# Nanobody design against ribosomal protein bL21

The target is large ribosomal subunit protein bL21 from the Patescibacteria group, possibly just one domain of it.

Target sequence: MTKFAVIGTGGKQYLVKEGDVVVVDNLGLEKGAKVSFDTLAVFEDQGKNLEIGRPLLQDKTKGELIENLKGDKIRVGRFKSKVRYRKVRGYRHQLSKVRIIEI

Starting nanobody, numbered sequentially along its chain: QVQLVESGGGLVQAGGSLRLSCAASGSISNILNMGWYRQAPGKERELVAAIRSDGKTHYADSVKGRFTISRDNAKNTVYLQMNSLKPEDTAVYYCNFAKVIYNRYNREVEDYWGKGTPVTVSS

Predicted complex (target, then binder):
Amino acid sequence: MTKFAVIGTGGKQYLVKEGDVVVVDNLGLEKGAKVSFDTLAVFEDQGKNLEIGRPLLQDKTKGELIENLKGDKIRVGRFKSKVRYRKVRGYRHQLSKVRIIEI
Amino acid sequence: QVQLVESGGGLVQAGGSLRLSCAASGSISNILNMGWYRQAPGKERELVAAIRSDGKTHYADSVKGRFTISRDNAKNTVYLQMNSLKPEDTAVYYCNFAKVIYNRYNREVEDYWGKGTPVTVSS
């Protein structure tokens, strides 16, 4: 049966299954790197496997980094210079695309 | 946002029973699971019981056989029936709902927490 996990990374939680691709905050790893995610729960859509961490289940969910990328561009400020402490720049979140390979 | 209100806590003698309730207000959809956690003074918050949207349950070993979690979907309410209470069950009990939020990349999970209801078991 299909295994599911609730994983945590970057302060967010994700519901994933084996083979899923997730897009998370940049992990600082190279393409092909193996990744272990904090795992809060593991369950199947049928059967009796329901595990919930207190707070975490160790090393239950593994993935493989596919690529690092940047997210959508956030609006760039058009006011200049005179405002010393606030300058709006083009910003794009650095992201990692990861395939879930084992739960 | 979802707001959770616990009730049913209080003072009870060892061997007694309490029934905790947690009602959700606001729009609640895509609930992955509901549960009860507890935190005794000086200890970490720990899971007590959880119930999935499909009805499957999970219990901490320390409460299995004594506590029963249930839900009423029509009332958006989760219950914890606590029987054969012991002094070590003394804690603040927190209700939790885990909701799935879909976006274009991922299925994110958000936890919602109640403010807690204190339970004291005296000997």

All structures and effects described here come from computer predictions assessed at the binding interface, and none has been measured.

## CDR3 and CDR1

The nanobody's E108, in CDR3, packs against the target's Y14. What happens when the first step, E108I, makes it hydrophobic? The predicted effect is strongly negative, and the starting design remains the incumbent, the best design so far. The variant has no reliable binding pose. Its contacts therefore cannot explain the loss, though a bulky, branched hydrophobe may fit poorly here.

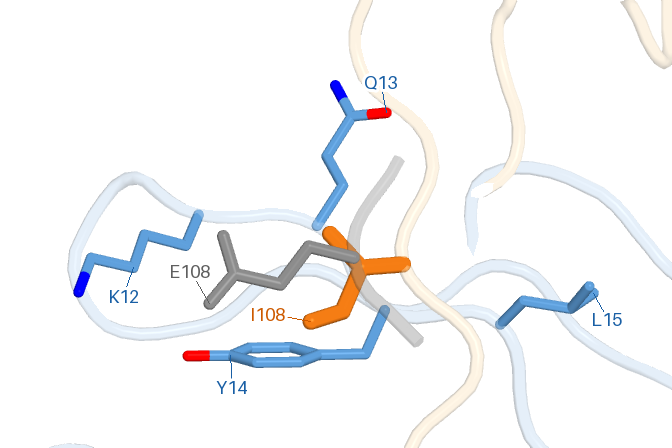
E108I is shown near the target's Q13, Y14 and L15, with the old side chain gray, the new one orange and target residues blue. Each close-up shows one of several predicted models, with close polar atoms joined by dashes; a bond that most other predictions lack is treated as absent in the text.

In CDR1, S29 makes no lasting contact with the target. What does S29D do? Its predicted effect is positive, and the variant becomes the incumbent. D29 makes no lasting contact either, so any explanation is indirect. The added charge might influence the loop's shape or its long-range electrostatics.

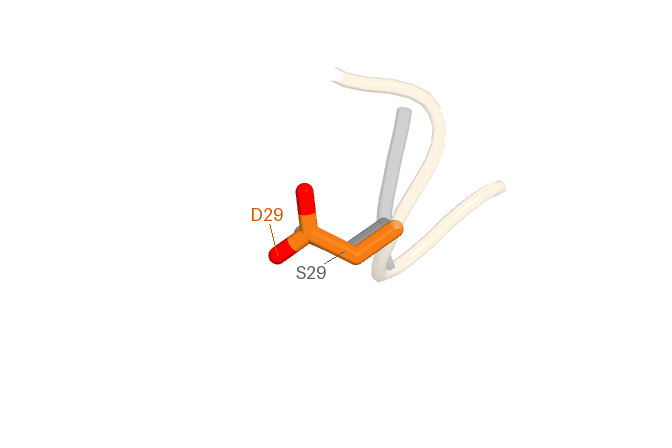
S29D is shown with no target residue close enough to draw.

## CDR2 and the target's F43 to I52 stretch

The binder's H58, in CDR2, hydrogen-bonds to the backbone of target L50 and packs against L50 and I52. N33 in CDR1 and Y102 in CDR3 have no steady contacts. How do N33I, H58K and Y102F fare together? The predicted effect is positive, and all three are carried forward.

K58 still lies against L50 but gives up the hydrogen bond and the contact with I52. I33 grazes both of those target residues, F102 has no steady partner, and the binder's R107 gains packing on target L15. Extra hydrophobic surface near L50 and I52 may help, but no single change can take the credit.

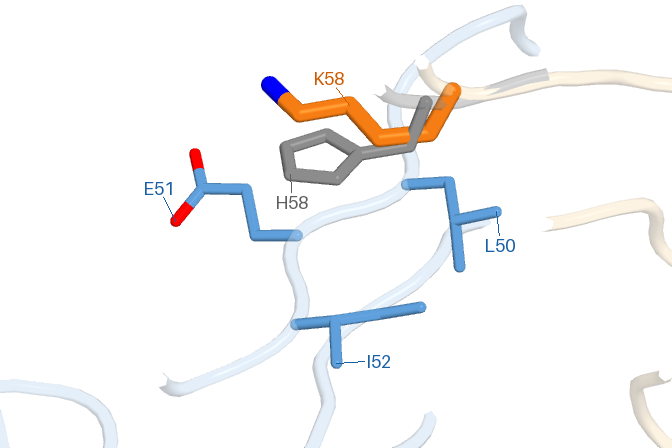
H58K is shown beside the target's L50, E51 and I52.

Also in CDR2, R52 packs against the target's F43 and L50 and hydrogen-bonds to the backbone of E44. What follows from R52K, which keeps the charge on a slimmer side chain? This step has a positive predicted effect and gives a new incumbent.

K52 retains the packing without the bond to E44, while the binder's K56 gains a hydrogen bond to the backbone of target G47. The hydrocarbon stem may matter more than the tip here, with lysine letting the loop settle differently.

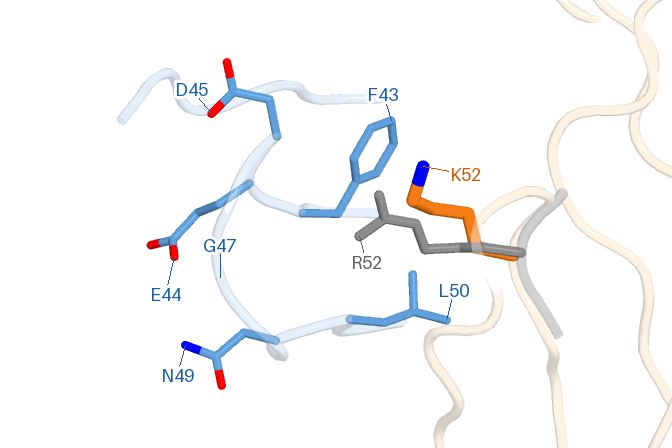
R52K is shown among the target's F43, E44, G47 and L50.

## CDR3 along the target's strands

The binder's R107 and V109 form backbone-to-backbone hydrogen bonds with target L15 and Q13, respectively. R107 also packs on L15 and makes a salt bridge with D20, close to the like charge of K17. V109 nestles against V6, Q13, Y14 and L15, and the binder's D111 hydrogen-bonds to Q13. What comes of combining R107M, V109T and D111E?

The predicted effect is sharply negative, so the incumbent stays. No dependable pose emerges. Methionine cannot make the salt bridge, and threonine brings a hydroxyl into largely hydrophobic surroundings. Either could contribute.

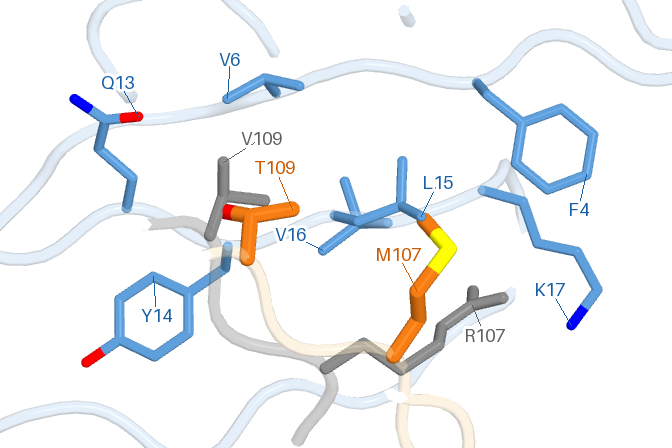
R107M and V109T are shown near the target's V6, Q13, L15 and K17.

In the incumbent, K58 rests on target L50 and forms a salt bridge with E51. N106, in CDR3, packs against target Y14 and V23 and hydrogen-bonds to the V23 backbone, while V109 sits against V6 and Q13 to L15. What about K58E, N106L and V109I?

Together they have a large negative predicted effect and are dropped. The model cannot place this variant with confidence. E58 would face another acid, leucine has no side-chain amide for hydrogen bonding, and isoleucine needs more room than valine. This step cannot separate those possibilities.

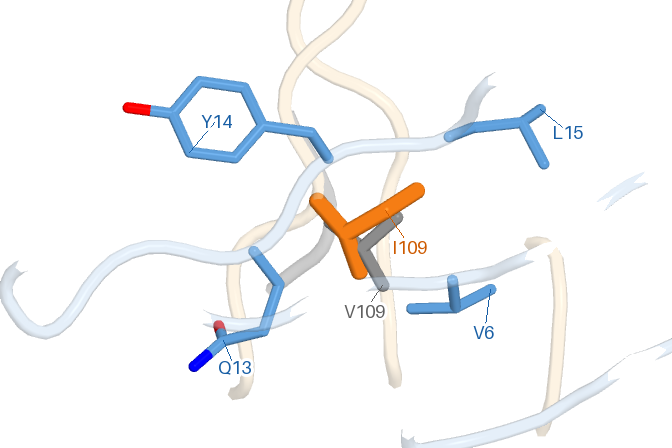
V109I is shown beside the target's V6, Q13, Y14 and L15.

The binder's R104 forms a salt bridge with target D72, E108 leans on Y14, and V109 covers V6 and Q13 to L15. How does the design respond to R104K, E108D and V109A, which shrink each side chain without altering its charge?

The predicted effect is heavily negative, and the incumbent is kept. Again the pose is uncertain. Alanine would cover less of the hydrophobic patch, and the shorter charged residues might miss their partners, so reach may matter as well as chemical class.

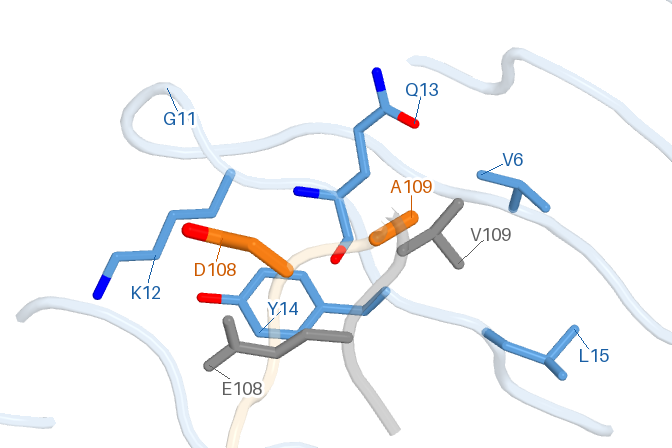
V109A and E108D are shown near the target's V6, Q13, Y14 and L15.

The binder's N106 touches target Y14 and V23 and hydrogen-bonds to the latter's backbone. What does N106L do on its own? Even alone, its predicted effect is strongly negative, and asparagine stays.

L106 packs against Y14 and V22, and the hydrogen bond is gone. Its neighbours suffer too: R104 loses its salt bridge with target D72, Y105 its packing on V23, and R107 its salt bridge with D20. The asparagine probably pins this stretch of CDR3 in place. This change could account for the earlier triple's result, leaving K58E and V109I unjudged.

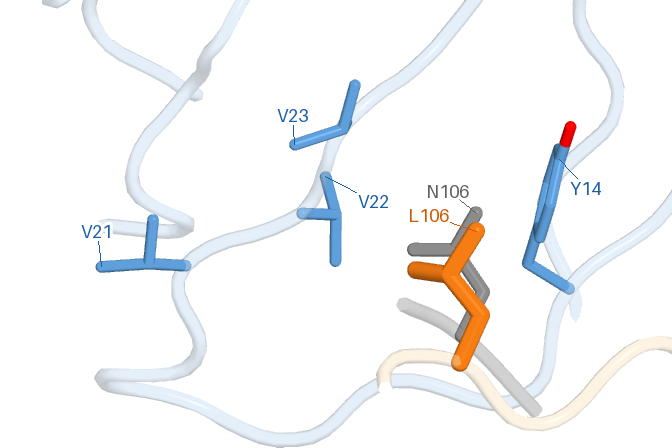
N106L is shown beside the target's Y14, V22 and V23.

## The edges of the interface

In CDR2, K56 packs against the target's G47 and K48 and hydrogen-bonds to the G47 backbone. The binder's D111 bonds to target Q13, and M34 in CDR1 has no steady contact. Where do M34K, K56V and D111E lead? The predicted effect is roughly neutral, so the incumbent is retained.

V56 touches only K48, and K34 finds no partner. E111 keeps the bond to Q13, packs against it and reaches target R54 for a salt bridge. The binder's Y37 and V100 gain packing on target I52 and L15, respectively. Gains and losses may cancel, or these contacts may carry little weight.

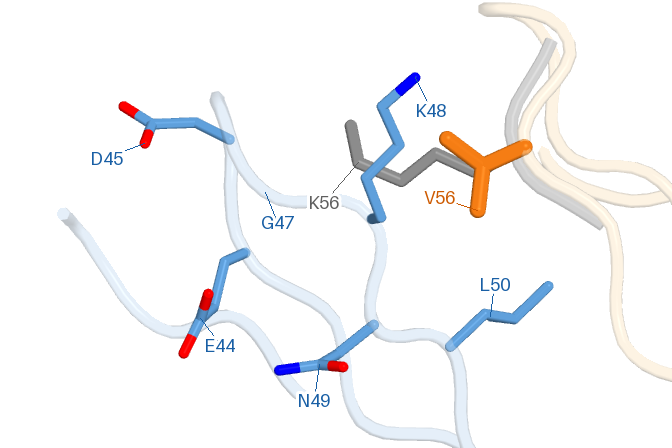
K56V is shown near the target's G47, K48 and N49.

## Around the target's L15

The binder's L32, in CDR1, packs against target L15 and F43, and Y105 in CDR3 rests on V23. R107 pairs with the L15 backbone, packs on that residue and bridges to D20. What is the result of L32I, Y105R and R107Y?

A large negative effect is predicted, and none of the changes is kept. With no trustworthy pose, the cause is open. Tyrosine cannot replace the charge pair with D20, but the reshaped side chain at 32 or the new charge at 105 could also interfere.

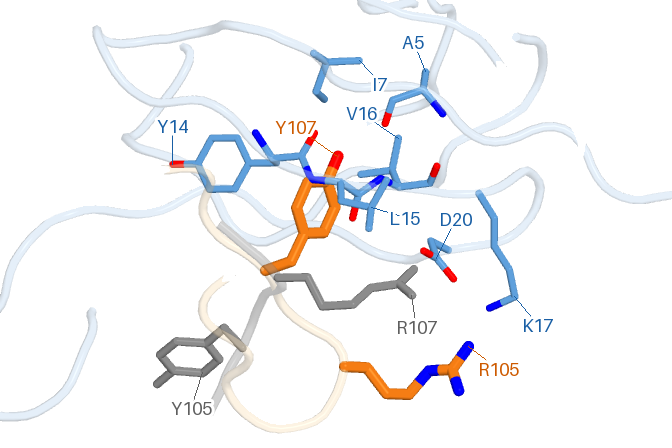
R107Y and Y105R are shown near the target's Y14, L15, K17 and D20.

Binder L32 lies against target L15 and F43, V109 packs around V6 and pairs with the Q13 backbone, and D111 also bonds to Q13. How do L32M, V109P and D111G play out?

The predicted effect is again strongly negative, leaving the incumbent in place. This variant does not settle into a credible pose. Proline lacks the backbone NH used in strand pairing, which makes it a plausible cause, although glycine also removes a hydrogen-bonding side chain.

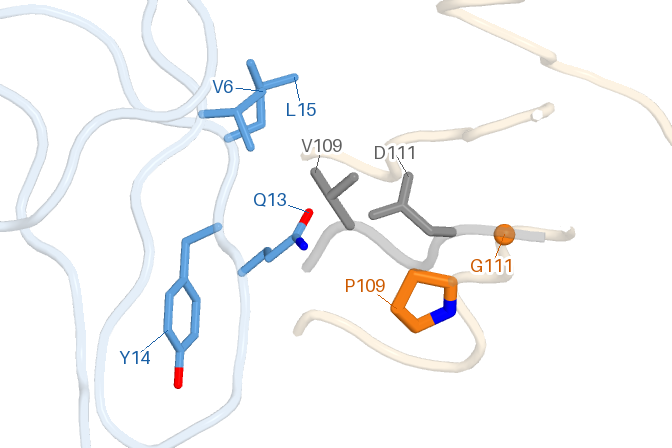
V109P and D111G are shown near the target's V6, Q13, Y14 and L15.

The binder's R107 has both backbone and packing contacts with target L15, and its charge sits near both D20 and K17. What does the single change R107L bring? Its predicted effect is severely negative, and arginine is retained.

No reliable pose is found. Leucine could in principle pack on L15 and would remove any repulsion from K17. The result suggests that arginine's reach and its salt bridge with D20 are worth more.

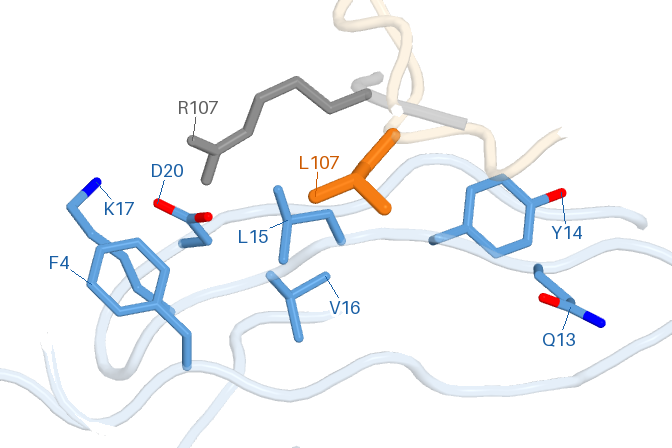
R107L is shown beside the target's L15, K17 and D20.

What if R107N instead puts a short polar residue at this contact with target L15 and D20? The predicted effect is negative, though less so than with leucine, and the incumbent holds.

N107 preserves the backbone bond to L15 but loses the packing and the salt bridge. Both single changes are consistent with a need for a long, positive side chain, and a polar substitute seems the less disruptive.

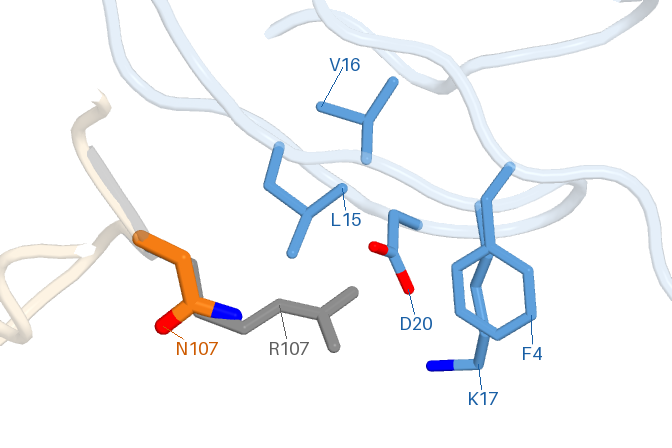
R107N is shown with the target's L15, K17 and D20.

The binder's R104 and R107 bridge to target D72 and D20, respectively, while L32 touches L15 and F43. How does a step with L32I, R104S and R107L turn out?

The predicted effect is strongly negative, and the step is discarded. Its pose is unresolved, and neither salt bridge is chemically possible. Because R107L alone already does comparable damage, this says little about positions 32 and 104.

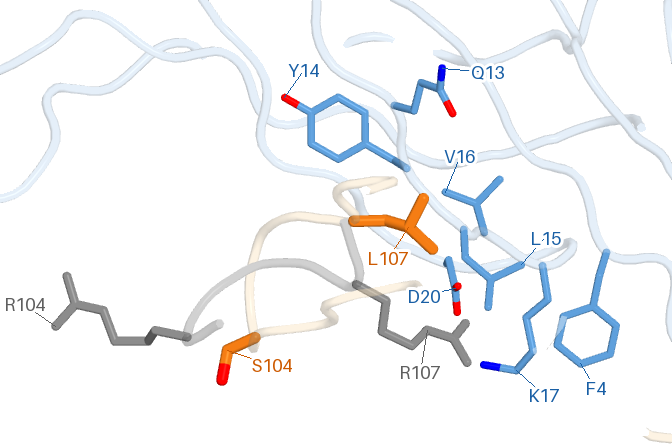
R107L and R104S are shown near the target's Y14, L15, K17 and D20.

## Flanking positions in CDR2 and CDR3

The binder's K56 lies against target G47 and K48 and bonds to the G47 backbone. What does K56I do? The predicted effect is negligible, and lysine stays. Like valine before it, I56 touches only K48. Both results suggest that the hydrogen bond to this target loop is dispensable.

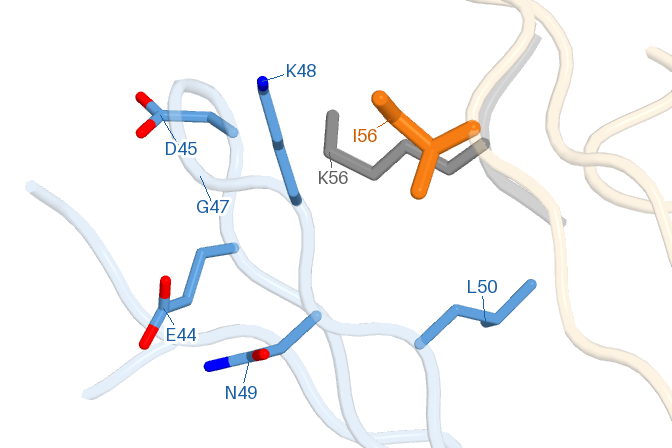
K56I is shown near the target's G47, K48 and N49.

The binder's T57, in CDR2, only brushes target L50, while Y105 packs on V23 and E108 on Y14. What happens with T57M, Y105L and E108S? Their combined predicted effect is about neutral, and the incumbent is unchanged.

M57 still just brushes L50, L105 keeps the V23 contact, and S108 lightly touches Q13 and Y14. The binder's V100 gains packing on target L15 as R107 loses it, and K56 stops packing on G47. In this combination, position 105 needs no aromatic ring, and 108 accepts a small polar residue, in contrast to isoleucine in the first step.

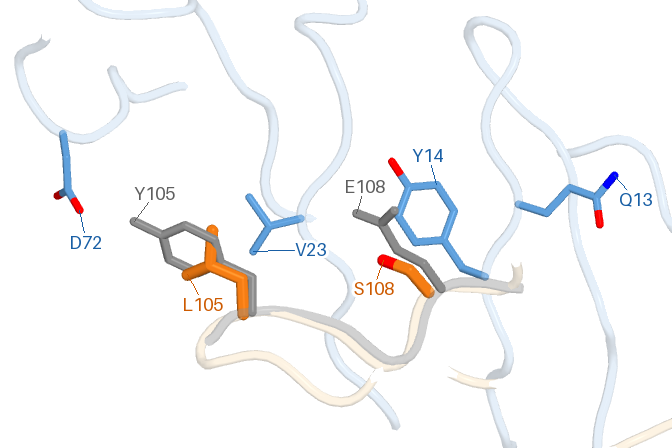
Y105L and E108S are shown with the target's Q13, Y14, V23 and D72.

## What the target wants from a binder

The best design overall carries S29D, N33I, R52K, H58K and Y102F. Its interface is modelled with confidence, and the predicted effect relative to the start is large and positive.

Final sequence: QVQLVESGGGLVQAGGSLRLSCAASGSIDNILIMGWYRQAPGKERELVAAIKSDGKTKYADSVKGRFTISRDNAKNTVYLQMNSLKPEDTAVYYCNFAKVIFNRYNREVEDYWGKGTPVTVSS

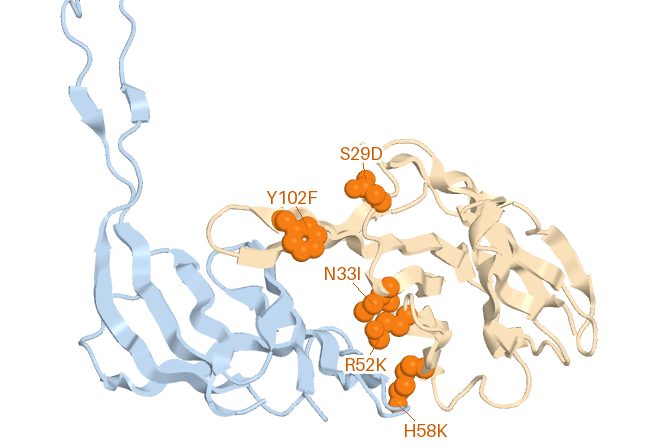
The whole final complex is shown with the target pale blue, the binder pale orange and the side chains that differ from the start as orange spheres.

The predictions favor a CDR3 that pairs with the backbone of the target's Q13 to L15 strand. The clearest needs are asparagine at binder position 106, bonding to the backbone of target V23, and arginine at 107, reaching target D20. Binder V109 against target V6 and L15, L32 against L15 and F43, and R104 opposite D72 also look worth keeping, although none was changed alone.

In CDR2, the predictions favor lysine over arginine at 52, lying across the target's F43 and L50. Lysine at 58 complements target E51, though its benefit was never isolated. Away from the contacts, aspartate is preferred to serine at 29.

Binder position 56 appears tolerant, and 105 and 111 accept leucine and glutamate in the combinations tried. The changes to avoid are those that put an aliphatic hydrophobe at 106, 107 or 108, remove the positive charge at 107, or risk breaking the backbone pairing at 109.